Side-chain recognition between a minibinder and a SWIM-type domain protein

The target was a SWIM-type domain-containing protein from a Planctomycetaceae bacterium, possibly one domain of a longer chain. The binder was a helical protein of 75 residues.

Target sequence: MNRSVLELHLMGAFNRTRAKQAEVEAKVAAGQCLIDGCTCKPRSRGLCDHHRMLFYYELRHLDTPEERAKFEADQVRDGKILLPGESVKTKRRARSPFTKVG

Starting binder: GVNLMYEYFGRRIDRRVVRRIRRILERVESVRDLERAVREIREIVREQRRNPGRAYRNLLIFLGIIEEAYSEIAQ

Here is the predicted structure of the unmutated complex.
């Protein structure tokens, strides 16, 4: 195999992947669920409640830790879910200036 | 060139990890070498799983790029 063949395929995959990750970042910034066509607000890991429940349903039905790790990694790579530590945090949402009674 | 790829990930992942991956890929001369390289890089990813976060997400993305290239070459 020629080195330039590997480099050609790497650059192609890199460019396609960068485009996908830019879309993910845009959806996160806009507060949109990562699943294509979904209009619901994300609640956790970039997903709305419905798609979050589906993700964990699929995960729970895999038999081994390796299968579960691979399934999760594949969804993260494909831009369908965020890692747990990547949840969107917005500083622009201030807590209420009004003290709650009670 | 692929230097752009390494720079991109070098800013987003531990530079030592990116250099390890680069050295592995630079030794590839055959499809069999590439298959072995993918396995070695998967092991690096496994080592880093303990520290989930943005850097780890970028490492998963980098592995995905390498696996896609391998799939295209190996058909």
């Amino acid at each position: 195999m020629n080195r330039s063949v590997l480099e050609l395929h790497l650059m192609g995959a890199f460019n396609r992947t960068r485009a996908k990750q830019a879309e993910v970042e845009a959806k996160v910034a806009a507060g949109q669920c990562l699943i294509d066509g979904c209009t619901c607000k994300p609640r956790s890991r970039g997903l709305c409640d419905h798609h979050r429940m589906l993700f964990y349903y699929e995960l729970r039905h895999l038999d081994t830790p390796e299968e579960r790790a691979k399934f999760e990694a594949d969804q993260v790579r494909d831009g369908k879910i965020l890692l747990p530590g990547e949840s969107v945090k917005t500083k622009r949402r201030a807590r209420s200036p009004f003290t709650k009674v009670g | 060139g692929v230097n752009l790829m390494y720079e991109y990930f070098g800013r987003r992942i531990d530079r030592r990890v990116v250099r390890r991956i680069r050295r592995i890929l630079e030794r590839v001369e055959s499809v069999r070498d590439l298959e072995r390289a993918v396995r070695e890089i998967r092991e690096i990813v496994r080592e880093q799983r303990r520290n989930p976060g943005r850097a780890y997400r970028n490492l998963l993305i980098f592995l995905g790029i390498i696996e896609e290239a391998y799939s295209e070459i190996a058909q």

The site was largely helical. Near the target's N-terminus, Leu6, Leu10, Ala13 and Phe14 offered a nonpolar surface bordered by His9, Arg16 and Arg18, which the binder covered mainly with its first and fourth helices. The fourth also reached a second region around target Ala73 and Leu83.

All structures and binding effects described here were computed, and only experiment could confirm them. Mutations refer to the binder, and each design was built from and compared with the reference, the best design up to that point.

1. With p.Leu4Glu/p.Leu60Tyr in place, the binder was predicted to underperform the reference. Binder Leu4 had only grazed target Phe14, whereas glutamate lay against it and formed a salt bridge with Arg18. In the fourth helix, Tyr60 kept the leucine's contact with target Ala73 and added Val76. These gains did not explain the decline, and neither mutation was kept.

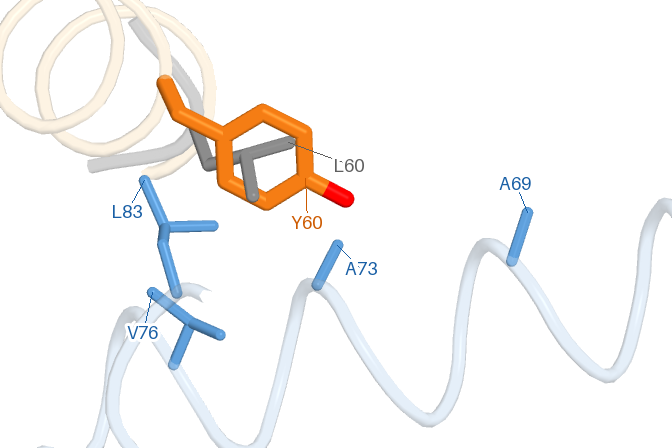
The p.Leu60Tyr site near target Ala73 and Val76, with the old side chain gray, the new one orange and target residues blue. Each close-up shows one of several predicted models, with close polar atoms joined by dashes; only those that persist from model to model count as bonds in the text.

2. Against the target, p.Ile61Phe/p.Ile73Arg made for a worse binder in the prediction. Phe61 extended a marginal contact into packing with target Thr17, Gln21 and Arg77. Binder Ile73 had rested on target Met1, Leu6 and His9, and arginine exchanged Leu6 for Val5. Placing a charge on this largely nonpolar patch was a plausible cost, though not an isolated one. The pair was dropped.

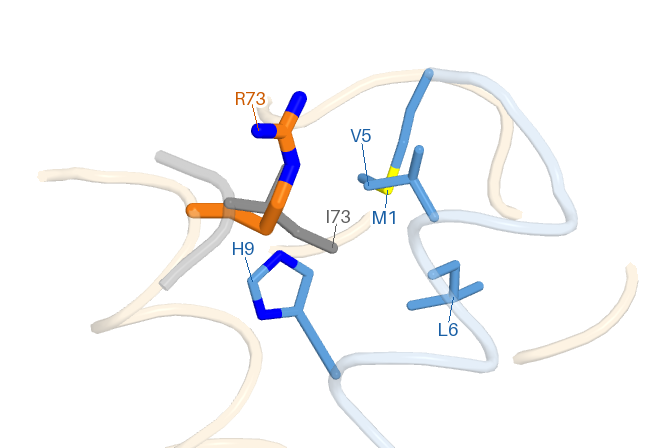
The p.Ile73Arg site beside target Met1, Val5, Leu6 and His9.

3. The p.Leu4Glu/p.Tyr56Met variant was predicted to bind about as well as the reference, which stayed in place. Glu4 again met target Phe14 and Arg18, and Met56 reached target Leu83 where tyrosine had made no lasting contact. The result cast suspicion on Tyr60 in design 1, although Met56 could have masked a cost of Glu4.

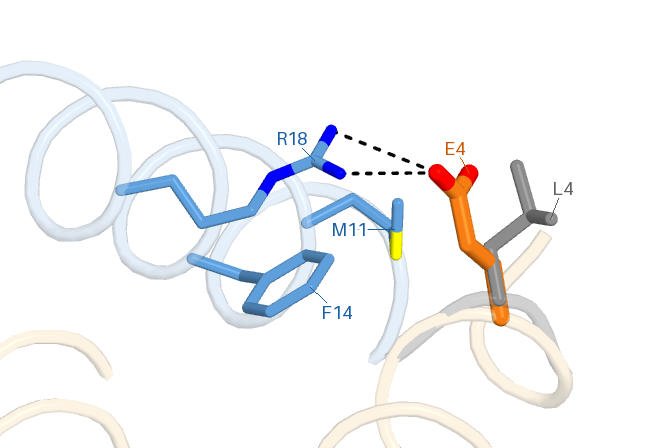
The p.Leu4Glu site with target Met11, Phe14 and Arg18.

4. For this binder, p.Met5Gly/p.Phe9Tyr was computed to be roughly binding-neutral and was not retained. Removing the methionine side chain from the first helix gave up target Leu10 and most of the contact with Phe14, while Tyr9 preserved the aromatic packing against Phe14. Binder Arg49 also gained target Ala69, so the tolerance may have involved compensation.

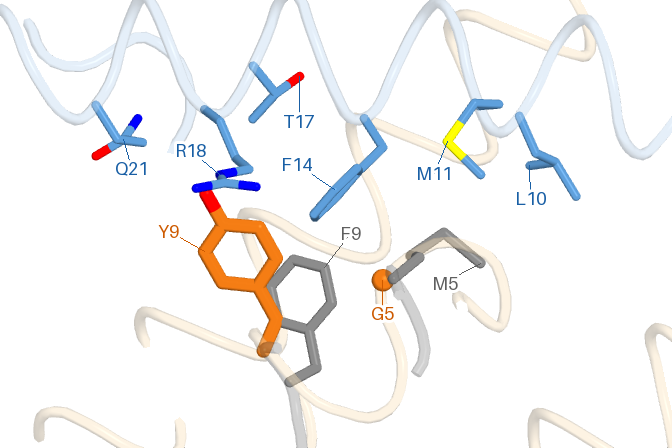
The p.Met5Gly/p.Phe9Tyr sites near target Leu10 and Phe14.

5. In this binder, p.Val2Leu/p.Ile65Phe reduced predicted binding and was discarded. Leu2 retained target Glu7 and Met11, Phe65 retained Ala13, Phe14 and Thr17, and both newly touched Leu10. The contacts gave no clear cause, though a rigid ring may have crowded the space between helices that isoleucine already filled.

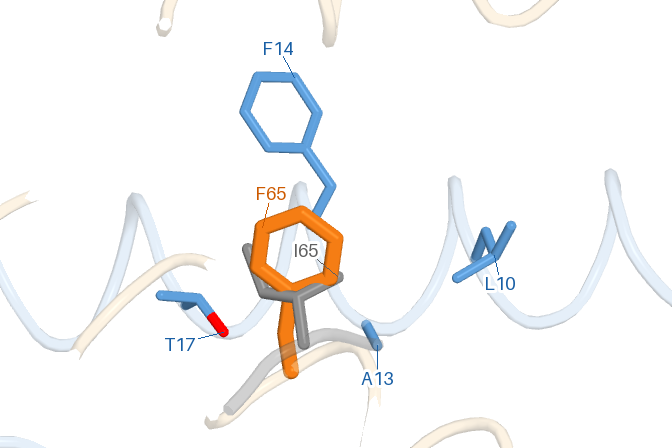
The p.Ile65Phe site among target Leu10, Ala13, Phe14 and Thr17.

6. With p.Glu29Ile/p.Ile61Phe in place, the binder was predicted to outperform the reference and replaced it. Loop residue 29 still only skimmed the target's N-terminus. Phe61, however, settled against target Thr17, Val76 and Arg77, bridging both regions of the site, and the backbone of binder Gly64 gained a hydrogen bond to Arg77. Those changes offered the likelier explanation, and suggested that Arg73 had been the burden in design 2.

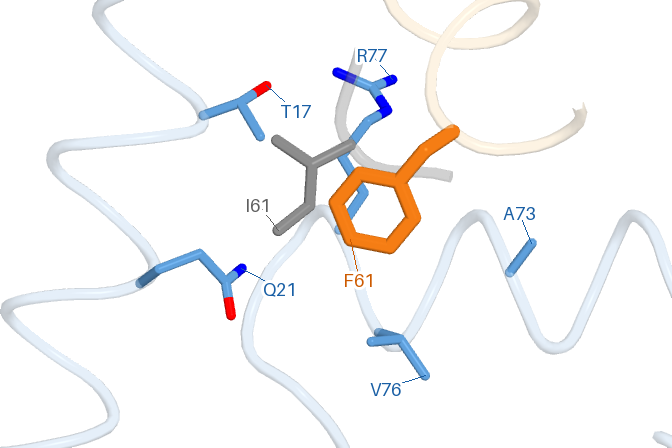
The p.Ile61Phe site with target Thr17, Val76 and Arg77.

7. Against the target, p.Leu4Glu/p.Arg57Ile made for a much worse predicted binder, and the reference was unchanged. Glu4 met target Phe14 without a salt bridge, and Ile57 lost the arginine's faint contact with Leu83. The binder shifted on the target, breaking the Gly64 hydrogen bond and the contacts of binder Leu63 and Glu67 with target Lys70. With the whole arrangement altered, neither side chain could be blamed alone.

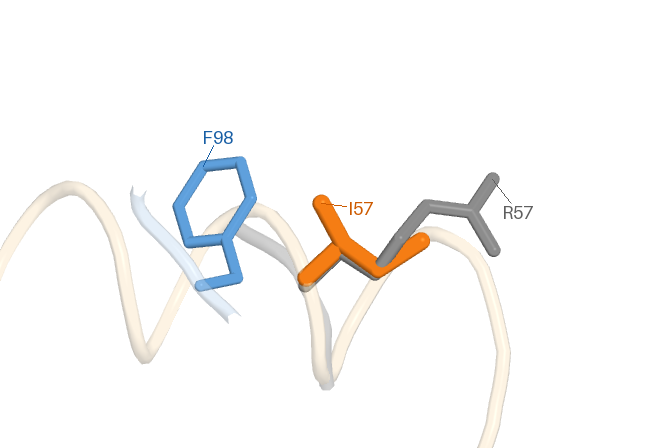
The p.Arg57Ile site with target Phe98, the old binder laid onto the new pose.

8. The p.Pro52Met/p.Gly64Asp variant was predicted to bind far worse and was rejected. Loop position 52 stayed clear of the target with either residue. Asp64 replaced the backbone hydrogen bond to target Arg77 with a salt bridge, but binder Phe61 lost target Val76 and Leu60 lost Ala69. Glycine lets helices approach closely, so the added side chain may have disturbed their fit despite its complementary charge.

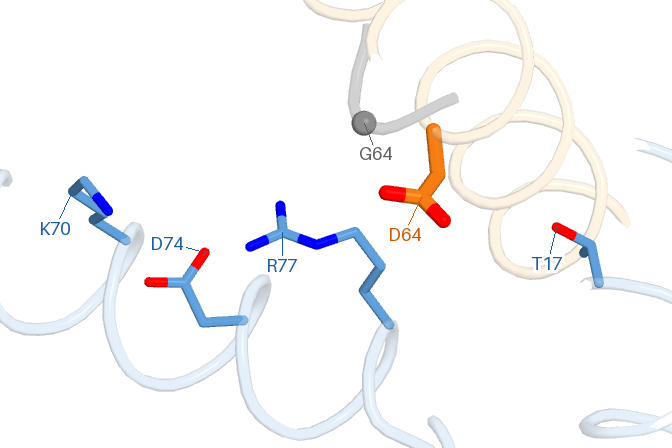
The p.Gly64Asp site with target Lys70, Asp74 and Arg77.

9. For this binder, p.Gly10Glu/p.Gly64Asp was computed to hinder binding severely and was also rejected. Position 10, in the first helix, made no sustained target contact before or after. Asp64 leaned on target Arg77 with neither the hydrogen bond nor a salt bridge, and binder Leu63 and Glu67 again parted from target Lys70.

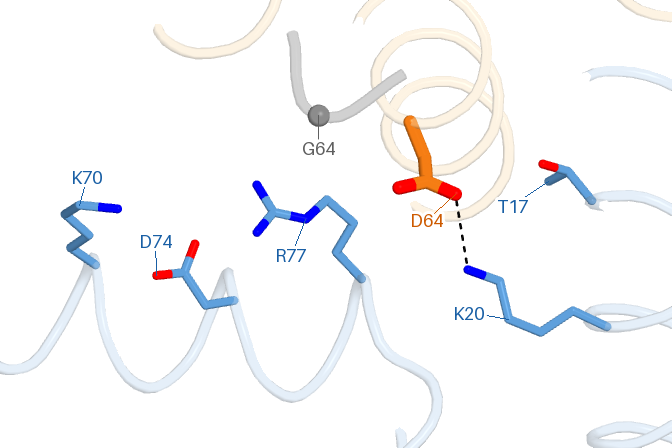
The p.Gly64Asp site near target Thr17, Lys20, Lys70 and Arg77.

10. In this binder, p.Leu4Glu/p.Gly64Asp sharply reduced predicted binding and was set aside. Glu4 regained its packing with target Phe14 and its salt bridge to Arg18. Asp64 scarcely reached target Arg77, and binder Leu60 came away from Ala69 and Ala73, consistent with a poorly seated fourth helix.

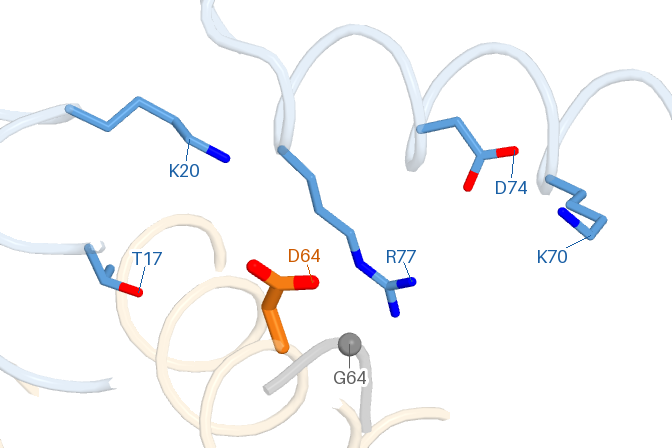
The p.Gly64Asp site with target Lys70, Asp74 and Arg77 among its neighbors.

11. With p.Phe61Ile/p.Gly64Asp in place, the binder was predicted to fall far short of the reference, which stood. Ile61 traded the ring's partners for target Ala73 and Leu83. Asp64 lost the hydrogen bond to Arg77 and lay near target Asp74, a like charge. Aspartate had now accompanied a large decline with four different companion mutations. Since its own contacts varied, loss of glycine's close fit was a better inference than repulsion alone.

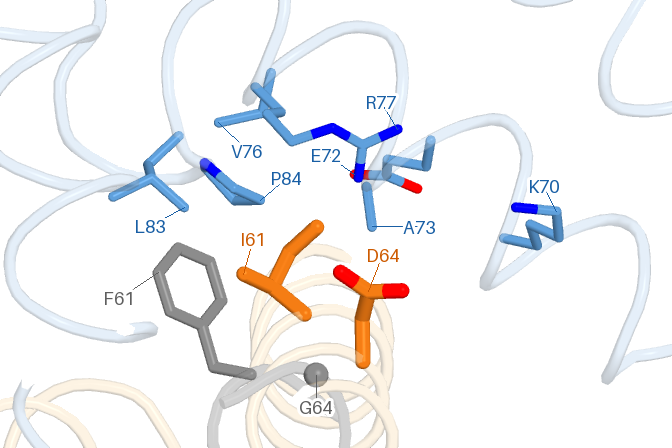
The p.Phe61Ile/p.Gly64Asp sites near target Ala73, Arg77 and Leu83.

12. Against the target, p.Arg57Ile/p.Phe61Ile made for a better predicted binder, which became the reference. Where arginine had brushed target Leu83, Ile57 nestled among Glu72, Ala73, Val76, Leu83 and Pro84. Ile61 gave up Thr17, kept Val76 and Arg77, and added Ala73, while binder Arg54 gained target Leu83 and Glu86. The contacts with target Lys70 were lost, so they were evidently dispensable. Given design 7, Ile57 seemed to depend on context, perhaps needing the smaller neighbor one helical turn away to reach this largely nonpolar patch.

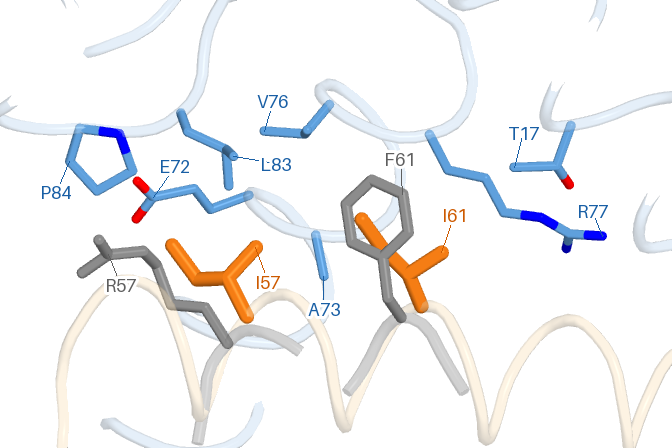
The p.Arg57Ile/p.Phe61Ile sites with target Ala73, Val76, Arg77, Leu83 and Pro84.

13. The p.Gly1His/p.Ile29Glu variant was predicted to bind about equally well and was not adopted. Binder position 1 remained at the fringe of target Met11, and Glu29 only grazed target Met1, Asn2 and Arg3. That glutamate could return without evident cost supported position 61 as the source of the gain in design 6.

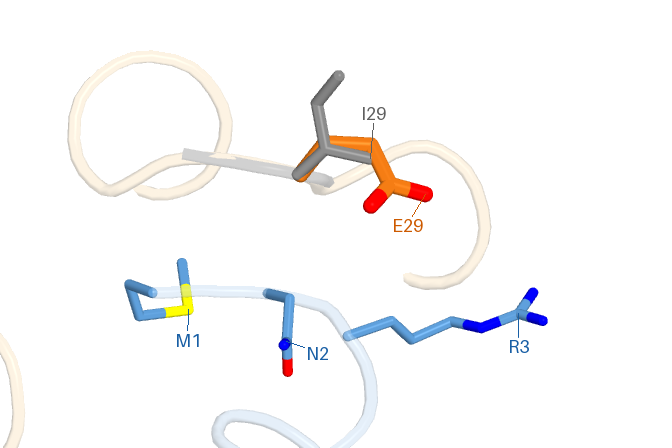
The p.Ile29Glu site beside target Met1, Asn2 and Arg3.

14. For this binder, p.Ile29Ala/p.Leu34Tyr was essentially binding-neutral in the model, leaving the reference unchanged. Ala29 kept only a glancing contact with target Met1. In the third helix, Tyr34 held on to target Leu6 but lost the leucine's contact with Met1. This end of the interface appeared to accept varied side-chain sizes.

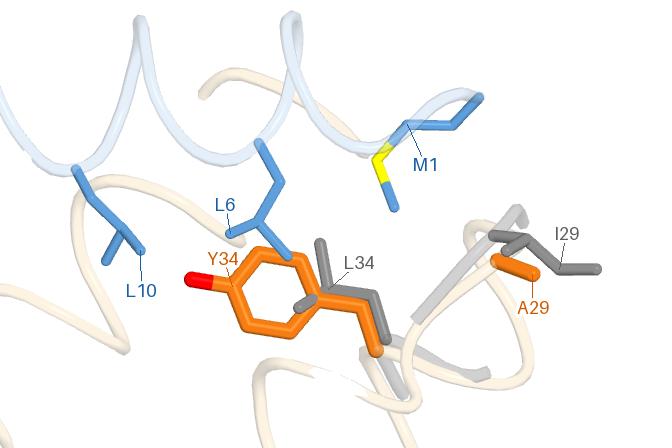
The p.Ile29Ala/p.Leu34Tyr sites with target Met1, Leu6 and Leu10.

15. In this binder, p.Ile29Leu/p.Ile61Tyr greatly reduced predicted binding and was discarded. Leu29 was as peripheral as isoleucine had been. Tyr61 abandoned target Ala73, Val76 and Arg77 for Thr17, and binder Ile57 and Arg54 both lost target Leu83. Phenylalanine had been favorable beside Arg57, so rings were not excluded outright. More probably, the hydroxyl was unwelcome or a ring at 61 was incompatible with the seating of Ile57.

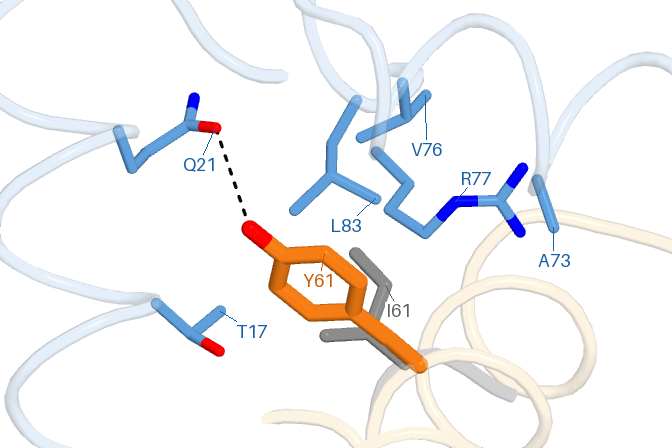
The p.Ile61Tyr site with target Thr17, Ala73, Val76 and Arg77.

16. With p.Val2Ile/p.Met5Leu in place, the binder was predicted to match the reference and did not replace it. Both residues kept their partners, with Ile2 adding target Leu10 and Leu5 adding Met11. Extra nonpolar contact along the first helix brought no clear benefit. Tolerance of a larger residue at position 2 also pointed tentatively to Phe65 as the cost in design 5.

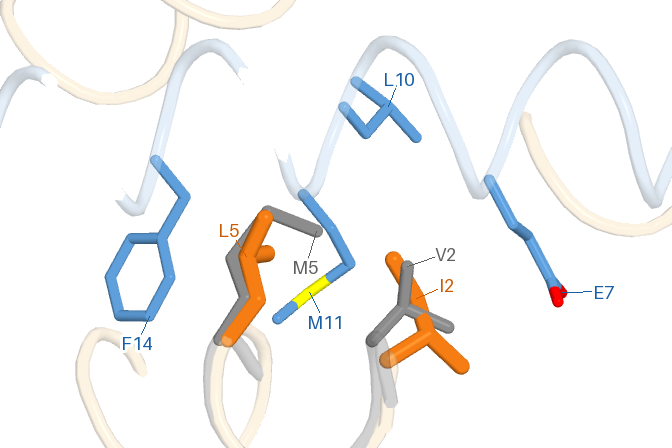
The p.Val2Ile/p.Met5Leu sites against target Glu7, Leu10, Met11 and Phe14.

17. Against the target, p.Leu25Ile/p.Asn58Met made for an essentially unchanged binder in the prediction and was not kept. In the second helix, residue 25 moved from target Leu6 to Leu10, exchanging one leucine partner for another. Met58 made fuller contact with target Leu83 than asparagine had, perhaps adding little because Ile57 and Arg54 already covered it.

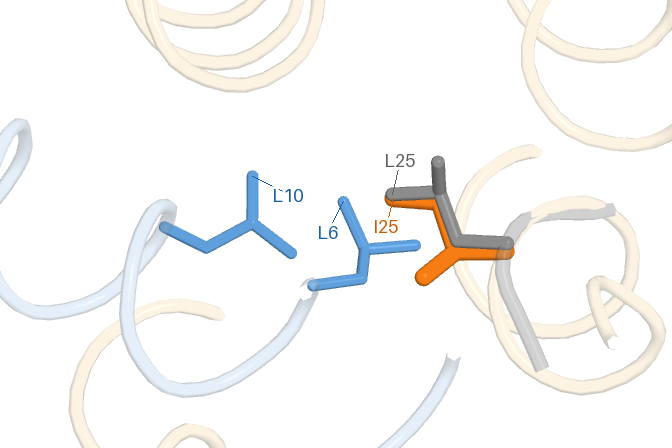
The p.Leu25Ile site beside target Leu6 and Leu10.

Design 12 was the best overall, predicted to bind far better than the starting binder through a confidently modelled interface. Because position 61 had returned to isoleucine, its net mutations were just p.Glu29Ile/p.Arg57Ile.

Final binder: GVNLMYEYFGRRIDRRVVRRIRRILERVISVRDLERAVREIREIVREQRRNPGRAYINLLIFLGIIEEAYSEIAQ

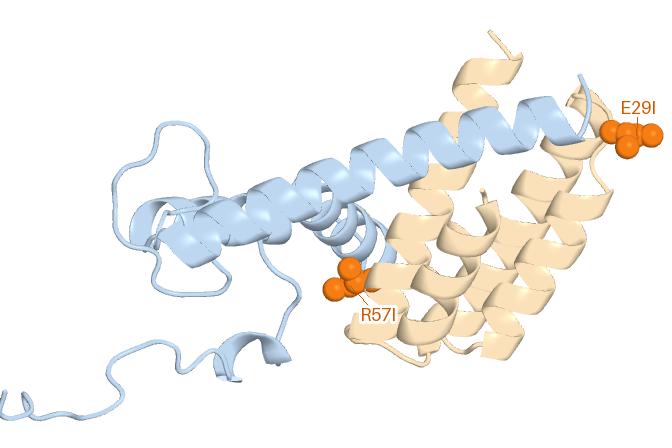
The final complex, with the target pale blue, the binder pale orange and side chains differing from the start as orange spheres.

The predictions favored a binder whose fourth helix fitted closely across both regions of the site. Compact, branched Ile57 and Ile61, together with Leu60, covered the patch around target Ala73, Val76 and Leu83, and Gly64 left room for a backbone hydrogen bond to Arg77. Small or aliphatic residues at binder positions 65, 66, 69 and 73 covered target Leu6, Leu10, Ala13 and Phe14. Binder Glu68 and Glu72 paired with target Arg16 and also engaged Arg77 and His9, respectively, although neither was varied. Aromatic residues at binder positions 8 and 9 lay against target Phe14, while positions 2, 5, 25, 29 and 34 tolerated substitution.

The predictions most consistently disfavored aspartate at binder position 64. On evidence from paired mutations only, they also argued against tyrosine at 61 beside Ile57, aromatic rings at 60 or 65, and arginine at 73. Extra salt bridges and peripheral contacts were not enough to improve predicted binding, which appeared to depend more on choosing positions 57 and 61 together and keeping the fourth helix seated.